User: The surface in question is a hard one to match: greasy and aromatic side chains lie along exposed strands, with acids and bases scattered around them. A binder has to cover the greasy part while meeting charges of both signs. The target is a SPOR domain-containing protein from Candidatus Woesearchaeota, and the binder is an antibody Fv. H: marks the heavy chain, L: the light chain, and numbering runs sequentially along each chain.
Target sequence: MTGLEKIVKGEFFIRFDEGMLKEEQARELLESAGIEIIYHYITGVYQVKVPEKDYDSAFSKLEEMKEKKYIKSIEPVYRTNAF
Starting binder: VH: QVQLVQSGAEVKKPGSSVKVSCKASGYTISRSAMHWVRQAPGQGLEWIGYIIPEYRYDEYNQKFKDKATITADESTNTAYMELSSLRSEDTAVYYCARERYGYDYWGQGTLVTVSS VL: DIQMTQSPSTLSASVGDRVTITCSASSSVDKNHWYQQKPGKAPKLLIYTTSNLYSGVPARFSGSGSGTEFTLTISSLQPDDFATYYCHQTDYLSLTFGQGTKVEVK

Modelled complex:
Amino acid sequence: MTGLEKIVKGEFFIRFDEGMLKEEQARELLESAGIEIIYHYITGVYQVKVPEKDYDSAFSKLEEMKEKKYIKSIEPVYRTNAF
Amino acid sequence: QVQLVQSGAEVKKPGSSVKVSCKASGYTISRSAMHWVRQAPGQGLEWIGYIIPEYRYDEYNQKFKDKATITADESTNTAYMELSSLRSEDTAVYYCARERYGYDYWGQGTLVTVSS
Amino acid sequence: DIQMTQSPSTLSASVGDRVTITCSASSSVDKNHWYQQKPGKAPKLLIYTTSNLYSGVPARFSGSGSGTEFTLTISSLQPDDFATYYCHQTDYLSLTFGQGTKVEVK
Repeated sequence: MTGLEKIVKGEFFIRFDEGMLKEEQARELLESAGIEIIYHYITGVYQVKVPEKDYDSAFSKLEEMKEKKYIKSIEPVYRTNAF
Repeated sequence: QVQLVQSGAEVKKPGSSVKVSCKASGYTISRSAMHWVRQAPGQGLEWIGYIIPEYRYDEYNQKFKDKATITADESTNTAYMELSSLRSEDTAVYYCARERYGYDYWGQGTLVTVSS
Repeated sequence: DIQMTQSPSTLSASVGDRVTITCSASSSVDKNHWYQQKPGKAPKLLIYTTSNLYSGVPARFSGSGSGTEFTLTISSLQPDDFATYYCHQTDYLSLTFGQGTKVEVK
């Protein structure tokens, strides 16, 4: 049926804690982890792609940043496909 | 050219709800964030929230989390904002705005008047 | 939430004047934007990301600043520039607008 949502593999919405990290620091952390920034929305949320190469290592760095409270949320990106 | 056309003015009683529409033309809303901003009479601008229609991703100003619900219908290229439990303090002009490099296109505004 | 405080709230000026409007943030922000609004109309984008002039905006408008202090400057005020101006921060999720600065004829 219409309206099914499909995960966009390797893509996430990331909200950083703006009180702990400024934009430059957030971009640096993502780049150092090998994570590509697809888009940075005006609200401050990042749409990112975790590379298939070294995925476990790169994603583990994201989880570490969340445990340390630098990241408020990590949400999978979904896209609605038309049938 | 890009245009955002909003539904007409509404007069509502306290405790009721209203749904404002924002129809886009000249571009496809799916890939752009659509924001909602209000302006009470004689007052400044106040951000409500946004949706990224393609991803069904939304975020709200904490003040409006229990007041506003933002949705989109990609098939009609239209965004919506529903306001619930209306109070006189919700009387304002409500704008939709497209995000690119800031809010580069705005709807004409929809006056919502809440009076008993 | 972050507050954006504009100064002055009202400014009386003449055509040809250099006009400067300031916006102070309660915490450091990286991104500030400026909008112009005329009565009964939707706001219009002037400056995005602190200093970038939006397409079609006259070159007499400029923006600058960093940290907690941002300015909008009109180098030589024109009749079309009598309006209300808003700053807008987009680093914190409150996405706070300043309270506005009305530029009116002297």
What happens in a mutant that combines L:K31Y, in CDR-L1, with L:L93F, in CDR-L3?

Model: Every structure and ranking discussed here is a computed prediction, not a laboratory measurement of binding. This mutant ranks lower than the starting design, which stays the running best. L:K31Y trades a positive charge for a neutral aromatic ring, and L:L93F trades an aliphatic side chain for an aromatic one. Neither the starting design nor the mutant is placed on the target with confidence, so there are no dependable contacts to compare. The drop has no structural explanation, and the two mutations can't be separated.

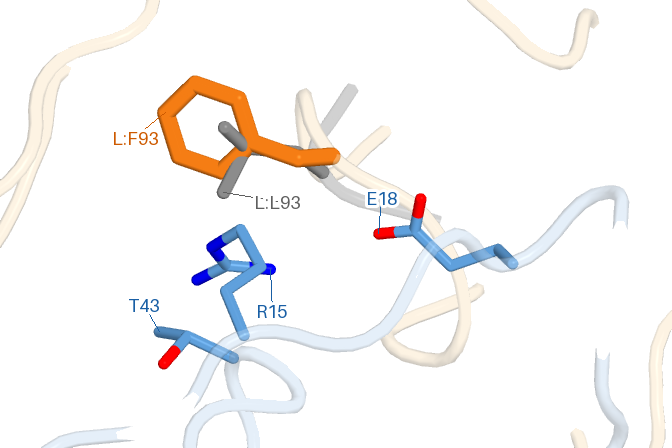
L:L93F in close-up, with the old side chain in gray, the new one in orange and target residues Arg15, Glu18 and Thr43 in blue. Only one of the repeated predictions is pictured each time, with dashes for its possible hydrogen bonds; some don't hold up in repeat predictions, and the text doesn't count them.

User: Going back to the starting design, what about H:E59F in CDR-H2 together with L:L93Q?

Model: That one ranks lower too, and neither mutation is kept. At H:59 an acid becomes a greasy ring; at L:93 a greasy side chain becomes a polar amide. The modelled placement is again too uncertain to show what either residue touches before or after. Both changes reverse the polarity of their position, but which one hurts, if only one does, stays open.

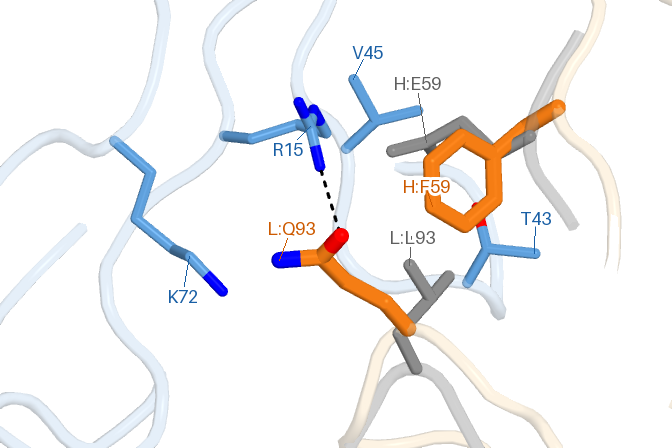
L:L93Q and H:E59F in close-up, with target residues Arg15, Thr43, Val45 and Lys72.

User: Next, H:E99N in CDR-H3 with L:D30N in CDR-L1. Both swap an acid for its amide.

Model: The mutant ranks lower, so the starting design remains the running best. Shape changes little in either swap, while two negative charges disappear. Losing charge may therefore matter more here than losing shape, but that is only an inference: no reliable contact is modelled for either residue, in either version.

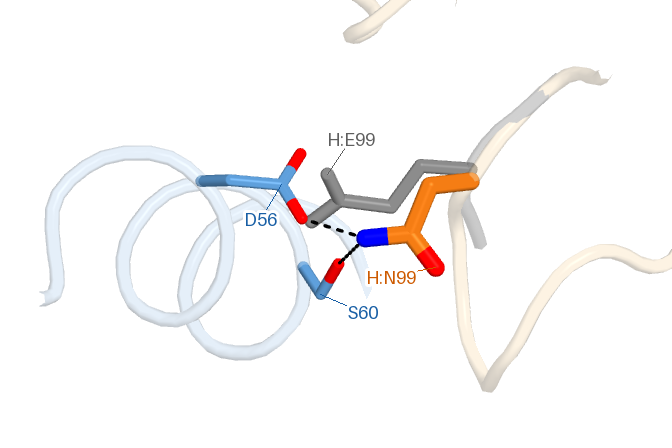
H:E99N in close-up, the old binder laid onto the new pose, with target residues Asp56 and Ser60.

User: What if H:Glu99 becomes aromatic instead, as H:E99Y, alongside L:Y92R in CDR-L3?

Model: It ranks lower, and the running best doesn't change. H:E99Y removes the acid again, this time adding a bulky ring, while L:Y92R replaces a ring with a positive charge. The model still gives no trustworthy placement, so the contacts can't explain the result.

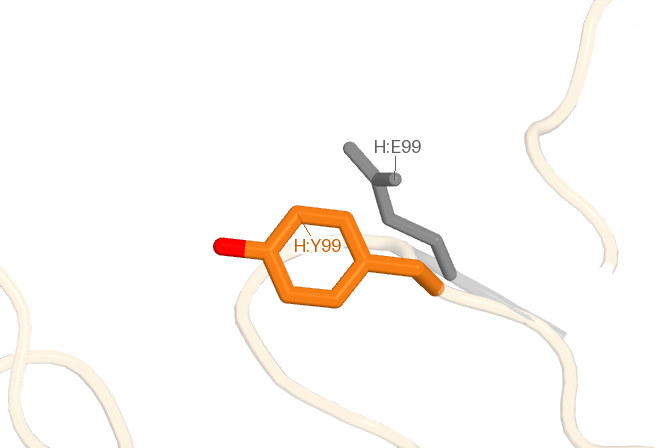
H:E99Y in close-up, the old binder laid onto the new pose, with no target residue close enough to be drawn.

User: And H:E54N in CDR-H2 with H:G102S in CDR-H3?

Model: This mutant ranks about level with the starting design, and the mutations are not carried forward. It does come with readable contacts, which the starting design lacks. H:Asn54 lies against the target's Arg79, and its backbone hydrogen-bonds with the backbone of Thr80. H:Ser102 only grazes Ile42. The backbone bond doesn't depend directly on the asparagine side chain, and why a clearer placement brings no better ranking is not evident.

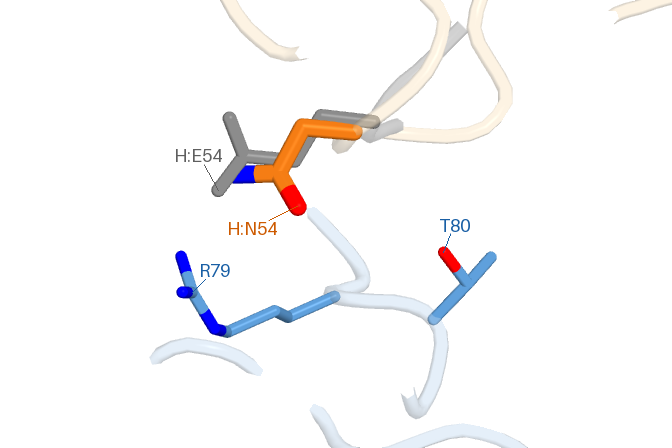
H:E54N in close-up, with target residues Arg79 and Thr80.

User: Now three at once, still on the starting design: H:Y57R in CDR-H2, with L:L93I and L:L95F in CDR-L3.

Model: The three together rank lower, and none is retained. H:Y57R is the most drastic, putting a charged, flexible side chain where an aromatic ring was. The two light-chain mutations keep greasy character and change only shape. A charge at H:57 could be costly if that position faces a greasy patch, but with no confident placement this is a guess, and the other two may contribute.

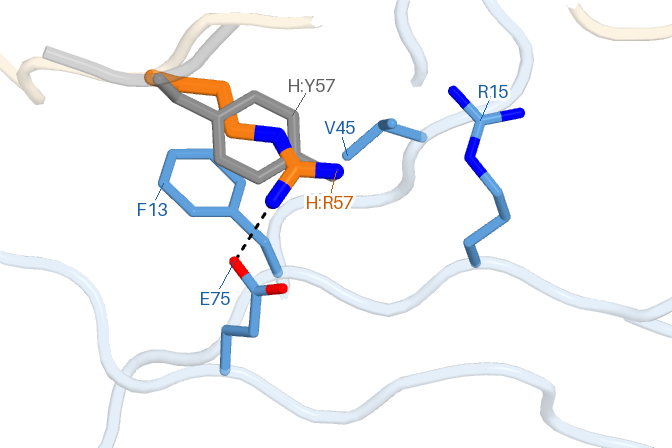
H:Y57R in close-up, with target residues Phe13, Arg15, Val45 and Glu75.

User: How about H:E59Q with L:S28W in CDR-L1 and L:Y92R?

Model: It ranks lower, leaving the running best where it was. H:E59Q keeps roughly the size of glutamate but drops its charge. L:S28W adds a large ring system, and L:Y92R again swaps an aromatic for a base. Nothing dependable is modelled at any of the three positions. Both replacements tried at H:Glu59, Phe and Gln, lose the acid and rank lower, though each time in company.

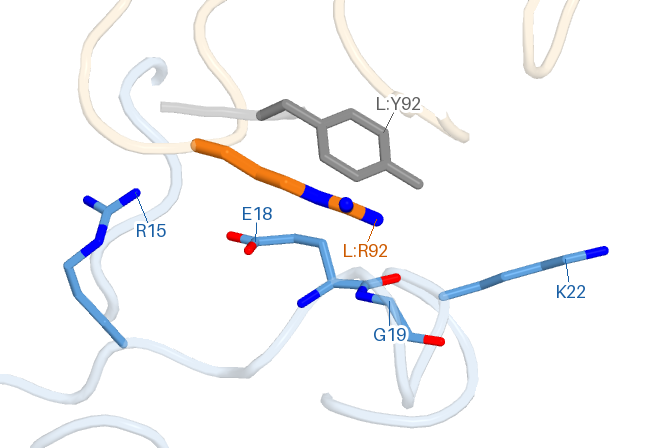
L:Y92R in close-up, with target residues Arg15, Glu18, Gly19 and Lys22.

User: Then H:Y50A in CDR-H2 with L:D30W?

Model: This mutant and the starting design rank about the same, so the starting design is kept. One mutation strips a large side chain down to a methyl group; the other replaces a small acid with a large aromatic. They could be neutral separately or could offset each other. The predicted placement is too unsure to say which.

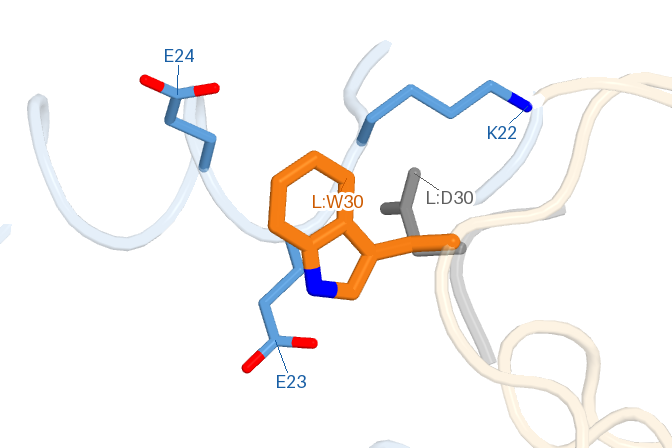
L:D30W in close-up, with target residues Lys22, Glu23 and Glu24.

User: What does H:I52V in CDR-H2 do when paired with H:E99K?

Model: The pair ranks lower and is dropped. H:I52V is mild, removing one methylene from a greasy side chain, whereas H:E99K reverses a charge. The charge reversal is the likelier culprit, since Asn and Tyr at H:99 also came with lower rankings. Still, no mutant tests H:99 alone, and no contacts are reliably modelled.

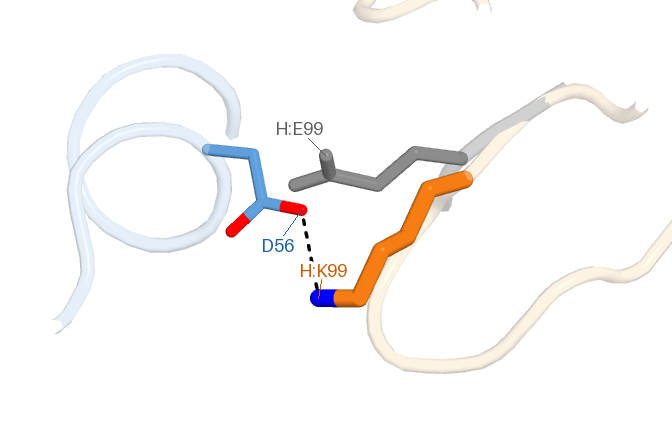
H:E99K in close-up, the old binder laid onto the new pose, with target residue Asp56.

User: And replacing two CDR-H2 tyrosines, H:Y50R with H:Y57V?

Model: Here the mutant ranks lower, and the starting design is still the running best. Two aromatic rings go: one becomes a positive charge, the other a small greasy side chain. Losing ring surface may be part of the cost, but the model offers no confident contacts to confirm it.

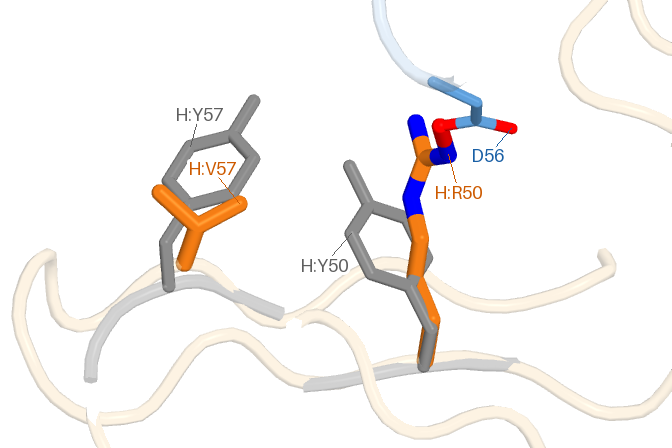
H:Y50R and H:Y57V in close-up, the old binder laid onto the new pose, with target residue Asp56.

User: Try H:Y57F, which keeps the ring but loses the hydroxyl, with H:Y103L in CDR-H3 and L:D30E.

Model: This mutant ranks higher and becomes the running best, so all three mutations are carried forward. Contacts can now be read. H:Phe57 rests against the target's Phe13 and Val45, a greasy match for a greasy patch. H:Leu103 makes only slight contact with Ile42. L:Glu30 lies along Lys22 and Glu23, and its side chain hydrogen-bonds to the backbone of Glu23, although the two acids sit uncomfortably close. Credit belongs to the set, not to any one member.

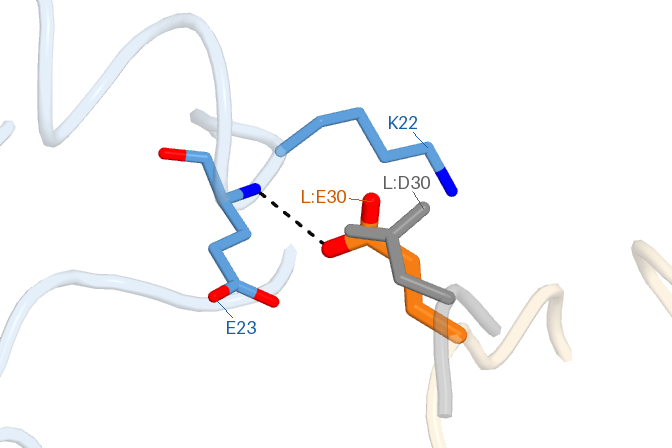
L:D30E in close-up, with target residues Lys22 and Glu23.

User: On that new running best, what about H:G102L in CDR-H3 with L:D91S in CDR-L3?

Model: It ranks far higher, and both mutations join the running best. The direct contacts look modest for so large a change. H:102 only brushes Ile42 as either Gly or Leu. L:Asp91 had slight contact with Glu18 and Thr43; L:Ser91 keeps only the one with Glu18. Removing an acid beside the target's own acid plausibly eases repulsion. Elsewhere, H:Trp47 now rests against Thr43 and L:Lys31 forms a salt bridge with Glu23, while L:Lys31 leaves Ile42 and L:Thr90 loses a hydrogen bond to that residue's backbone. The mutations were not tested apart.

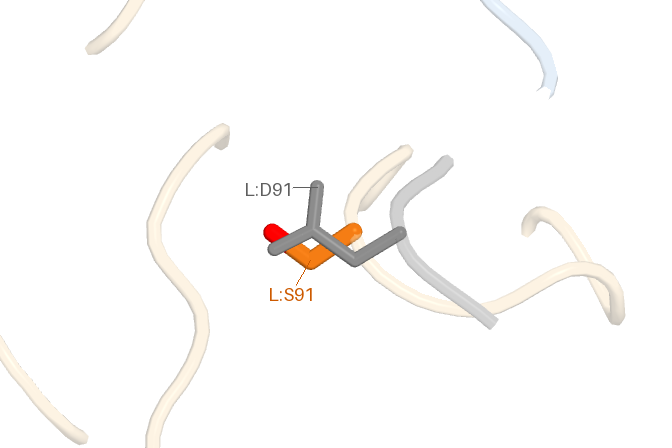
L:D91S in close-up, with no target residue close enough to be drawn.

User: Next, H:Y101R in CDR-H3, with L:K31Y and L:L93F returning on this background.

Model: The mutant ranks about level with the running best, and its mutations are not adopted. Contacts change in both directions. H:Tyr101 had a hydrogen bond from its backbone to Tyr39; H:Arg101 lacks it and only skims Ile42. L:Tyr31 loses the salt bridge that L:Lys31 made with Glu23. Meanwhile L:93, which lay against Arg15 as Leu, covers both Arg15 and Thr43 as Phe, and its backbone now hydrogen-bonds to Glu18. These gains and losses may cancel, though the prediction doesn't prove it.

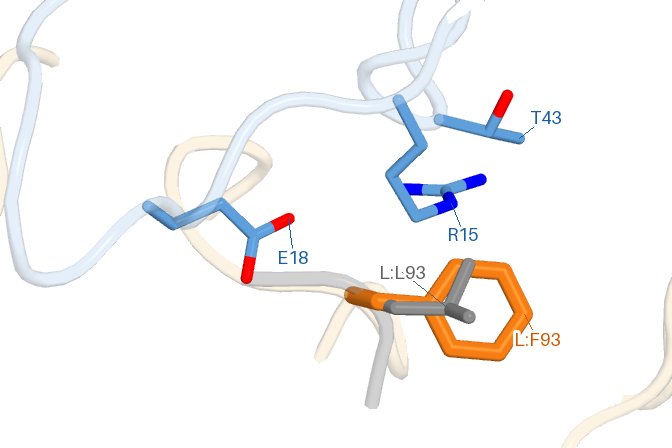
L:L93F in close-up, with target residues Arg15, Glu18 and Thr43.

User: What about H:R56S in CDR-H2 with H:Y101L?

Model: No real difference: it ranks about the same, and the running best stands. H:Arg56 lies against Thr80, and the shorter H:Ser56 scarcely reaches it. H:Leu101 keeps the backbone hydrogen bond to Tyr39 that H:Tyr101 makes, as can happen when a bond doesn't involve the side chain. The pair seems tolerated, with neither mutation isolated.

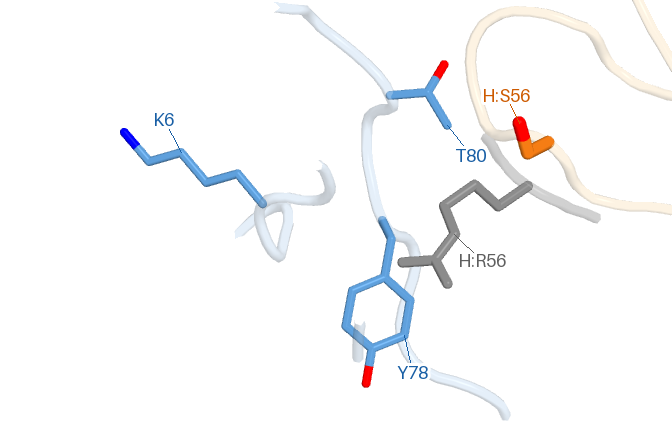
H:R56S in close-up, with target residues Lys6, Tyr78 and Thr80.

User: And H:R100G in CDR-H3, with L:L93F once more but L:Lys31 left alone?

Model: This combination ranks higher, so both mutations are kept in a new running best. H:100 has only faint contact with Tyr39 whether it is Arg or Gly. The visible change is at L:93, where Phe extends from Arg15 onto Thr43 and its backbone gains the hydrogen bond to Glu18. The larger ring probably helps by covering more surface, but H:R100G may also contribute.

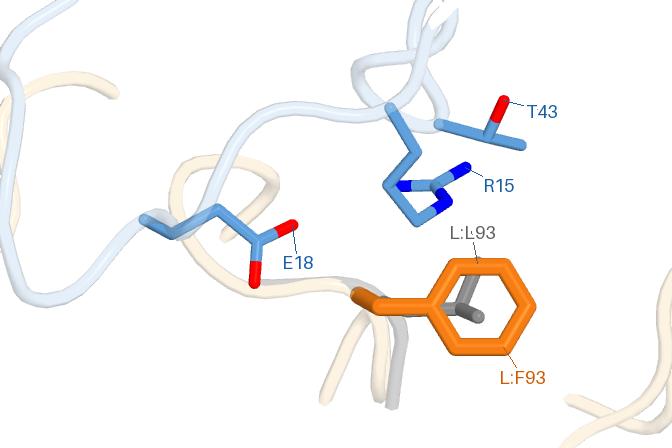
L:L93F in close-up, with target residues Arg15, Glu18 and Thr43.

User: On this background, what do H:R56G and L:K31Y do together?

Model: They leave the ranking about the same, and neither is kept. That is surprising on charge alone, because two salt bridges vanish: H:Arg56 with Glu5, and L:Lys31 with Glu23. H:Gly56 and L:Tyr31 retain only light contact with Thr80 and Glu23. Nearby, H:Glu54 gains backbone hydrogen bonding with Thr80, while H:Tyr55 settles against Arg79 but loses its side-chain hydrogen bond to it. Those shifts may compensate in part.

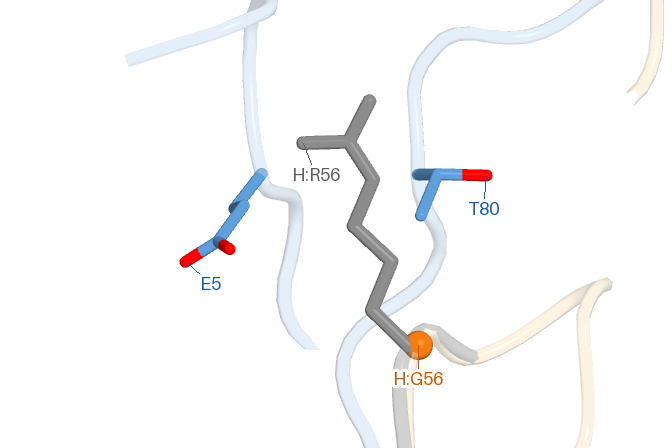
H:R56G in close-up, with target residues Glu5 and Thr80.

User: Which design is the overall best, then, and what does this target want from a binder?

Model: The overall best is the H:R100G and L:L93F mutant, which also carries H:Y57F, H:G102L, H:Y103L, L:D30E and L:D91S. It ranks far higher than the starting design, and its interface is predicted with confidence.
Final binder: VH: QVQLVQSGAEVKKPGSSVKVSCKASGYTISRSAMHWVRQAPGQGLEWIGYIIPEYRFDEYNQKFKDKATITADESTNTAYMELSSLRSEDTAVYYCAREGYLLDYWGQGTLVTVSS VL: DIQMTQSPSTLSASVGDRVTITCSASSSVEKNHWYQQKPGKAPKLLIYTTSNLYSGVPARFSGSGSGTEFTLTISSLQPDDFATYYCHQTSYFSLTFGQGTKVEVK

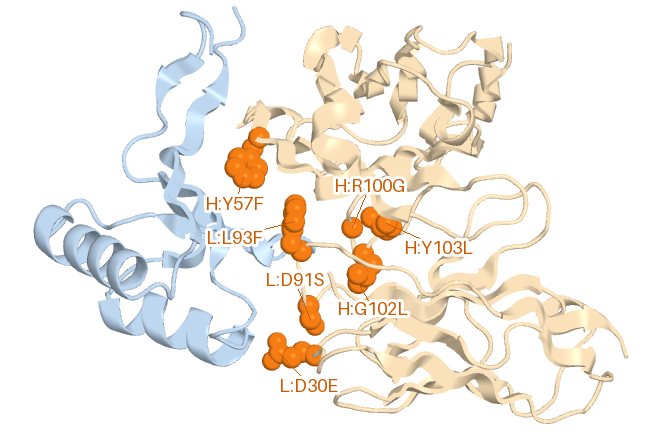
The whole final complex, with the target in pale blue, the binder in pale orange and the side chains that differ from the start as orange spheres.

The predictions favor a greasy center with matched charges around it. In CDR-H2, H:57 wants a greasy aromatic against Phe13 and Val45: Phe is in a higher-ranking set, while Arg and Val are in lower-ranking ones. H:Ile52 and H:Tyr55 extend that cover over Phe13. Around Ile42, the final model places H:Leu102, H:Leu103 and L:Leu95.

Acids appear useful at two heavy-chain positions. H:Glu59 pairs with Arg15, and H:Glu99 lies against Tyr41 and Ile42 while hydrogen-bonding to the backbone of Ile42. Every replacement tried at either position ranks lower, always alongside another mutation. H:Glu54 pairs with Arg79, but Asn there ranked about level in the starting design.

On the light chain, L:93 favors a broad aromatic over Arg15 and Thr43, though Phe helps only in some combinations. L:Tyr92 sits against Glu18, and both mutants with Arg there rank lower. L:30 suits Glu, next to Lys22, better than the evidence suggests for Asn or Trp. At L:91, avoiding an acid near Glu18 looks wise, with the caveat that L:D91S arrived with H:G102L.

The salt bridges from H:Arg56 and L:Lys31 look helpful but not essential, since losing both together leaves the ranking about level. The main things to avoid are a charge at H:57, the loss of the acid at H:59 or H:99, and an extra acid facing the target's own.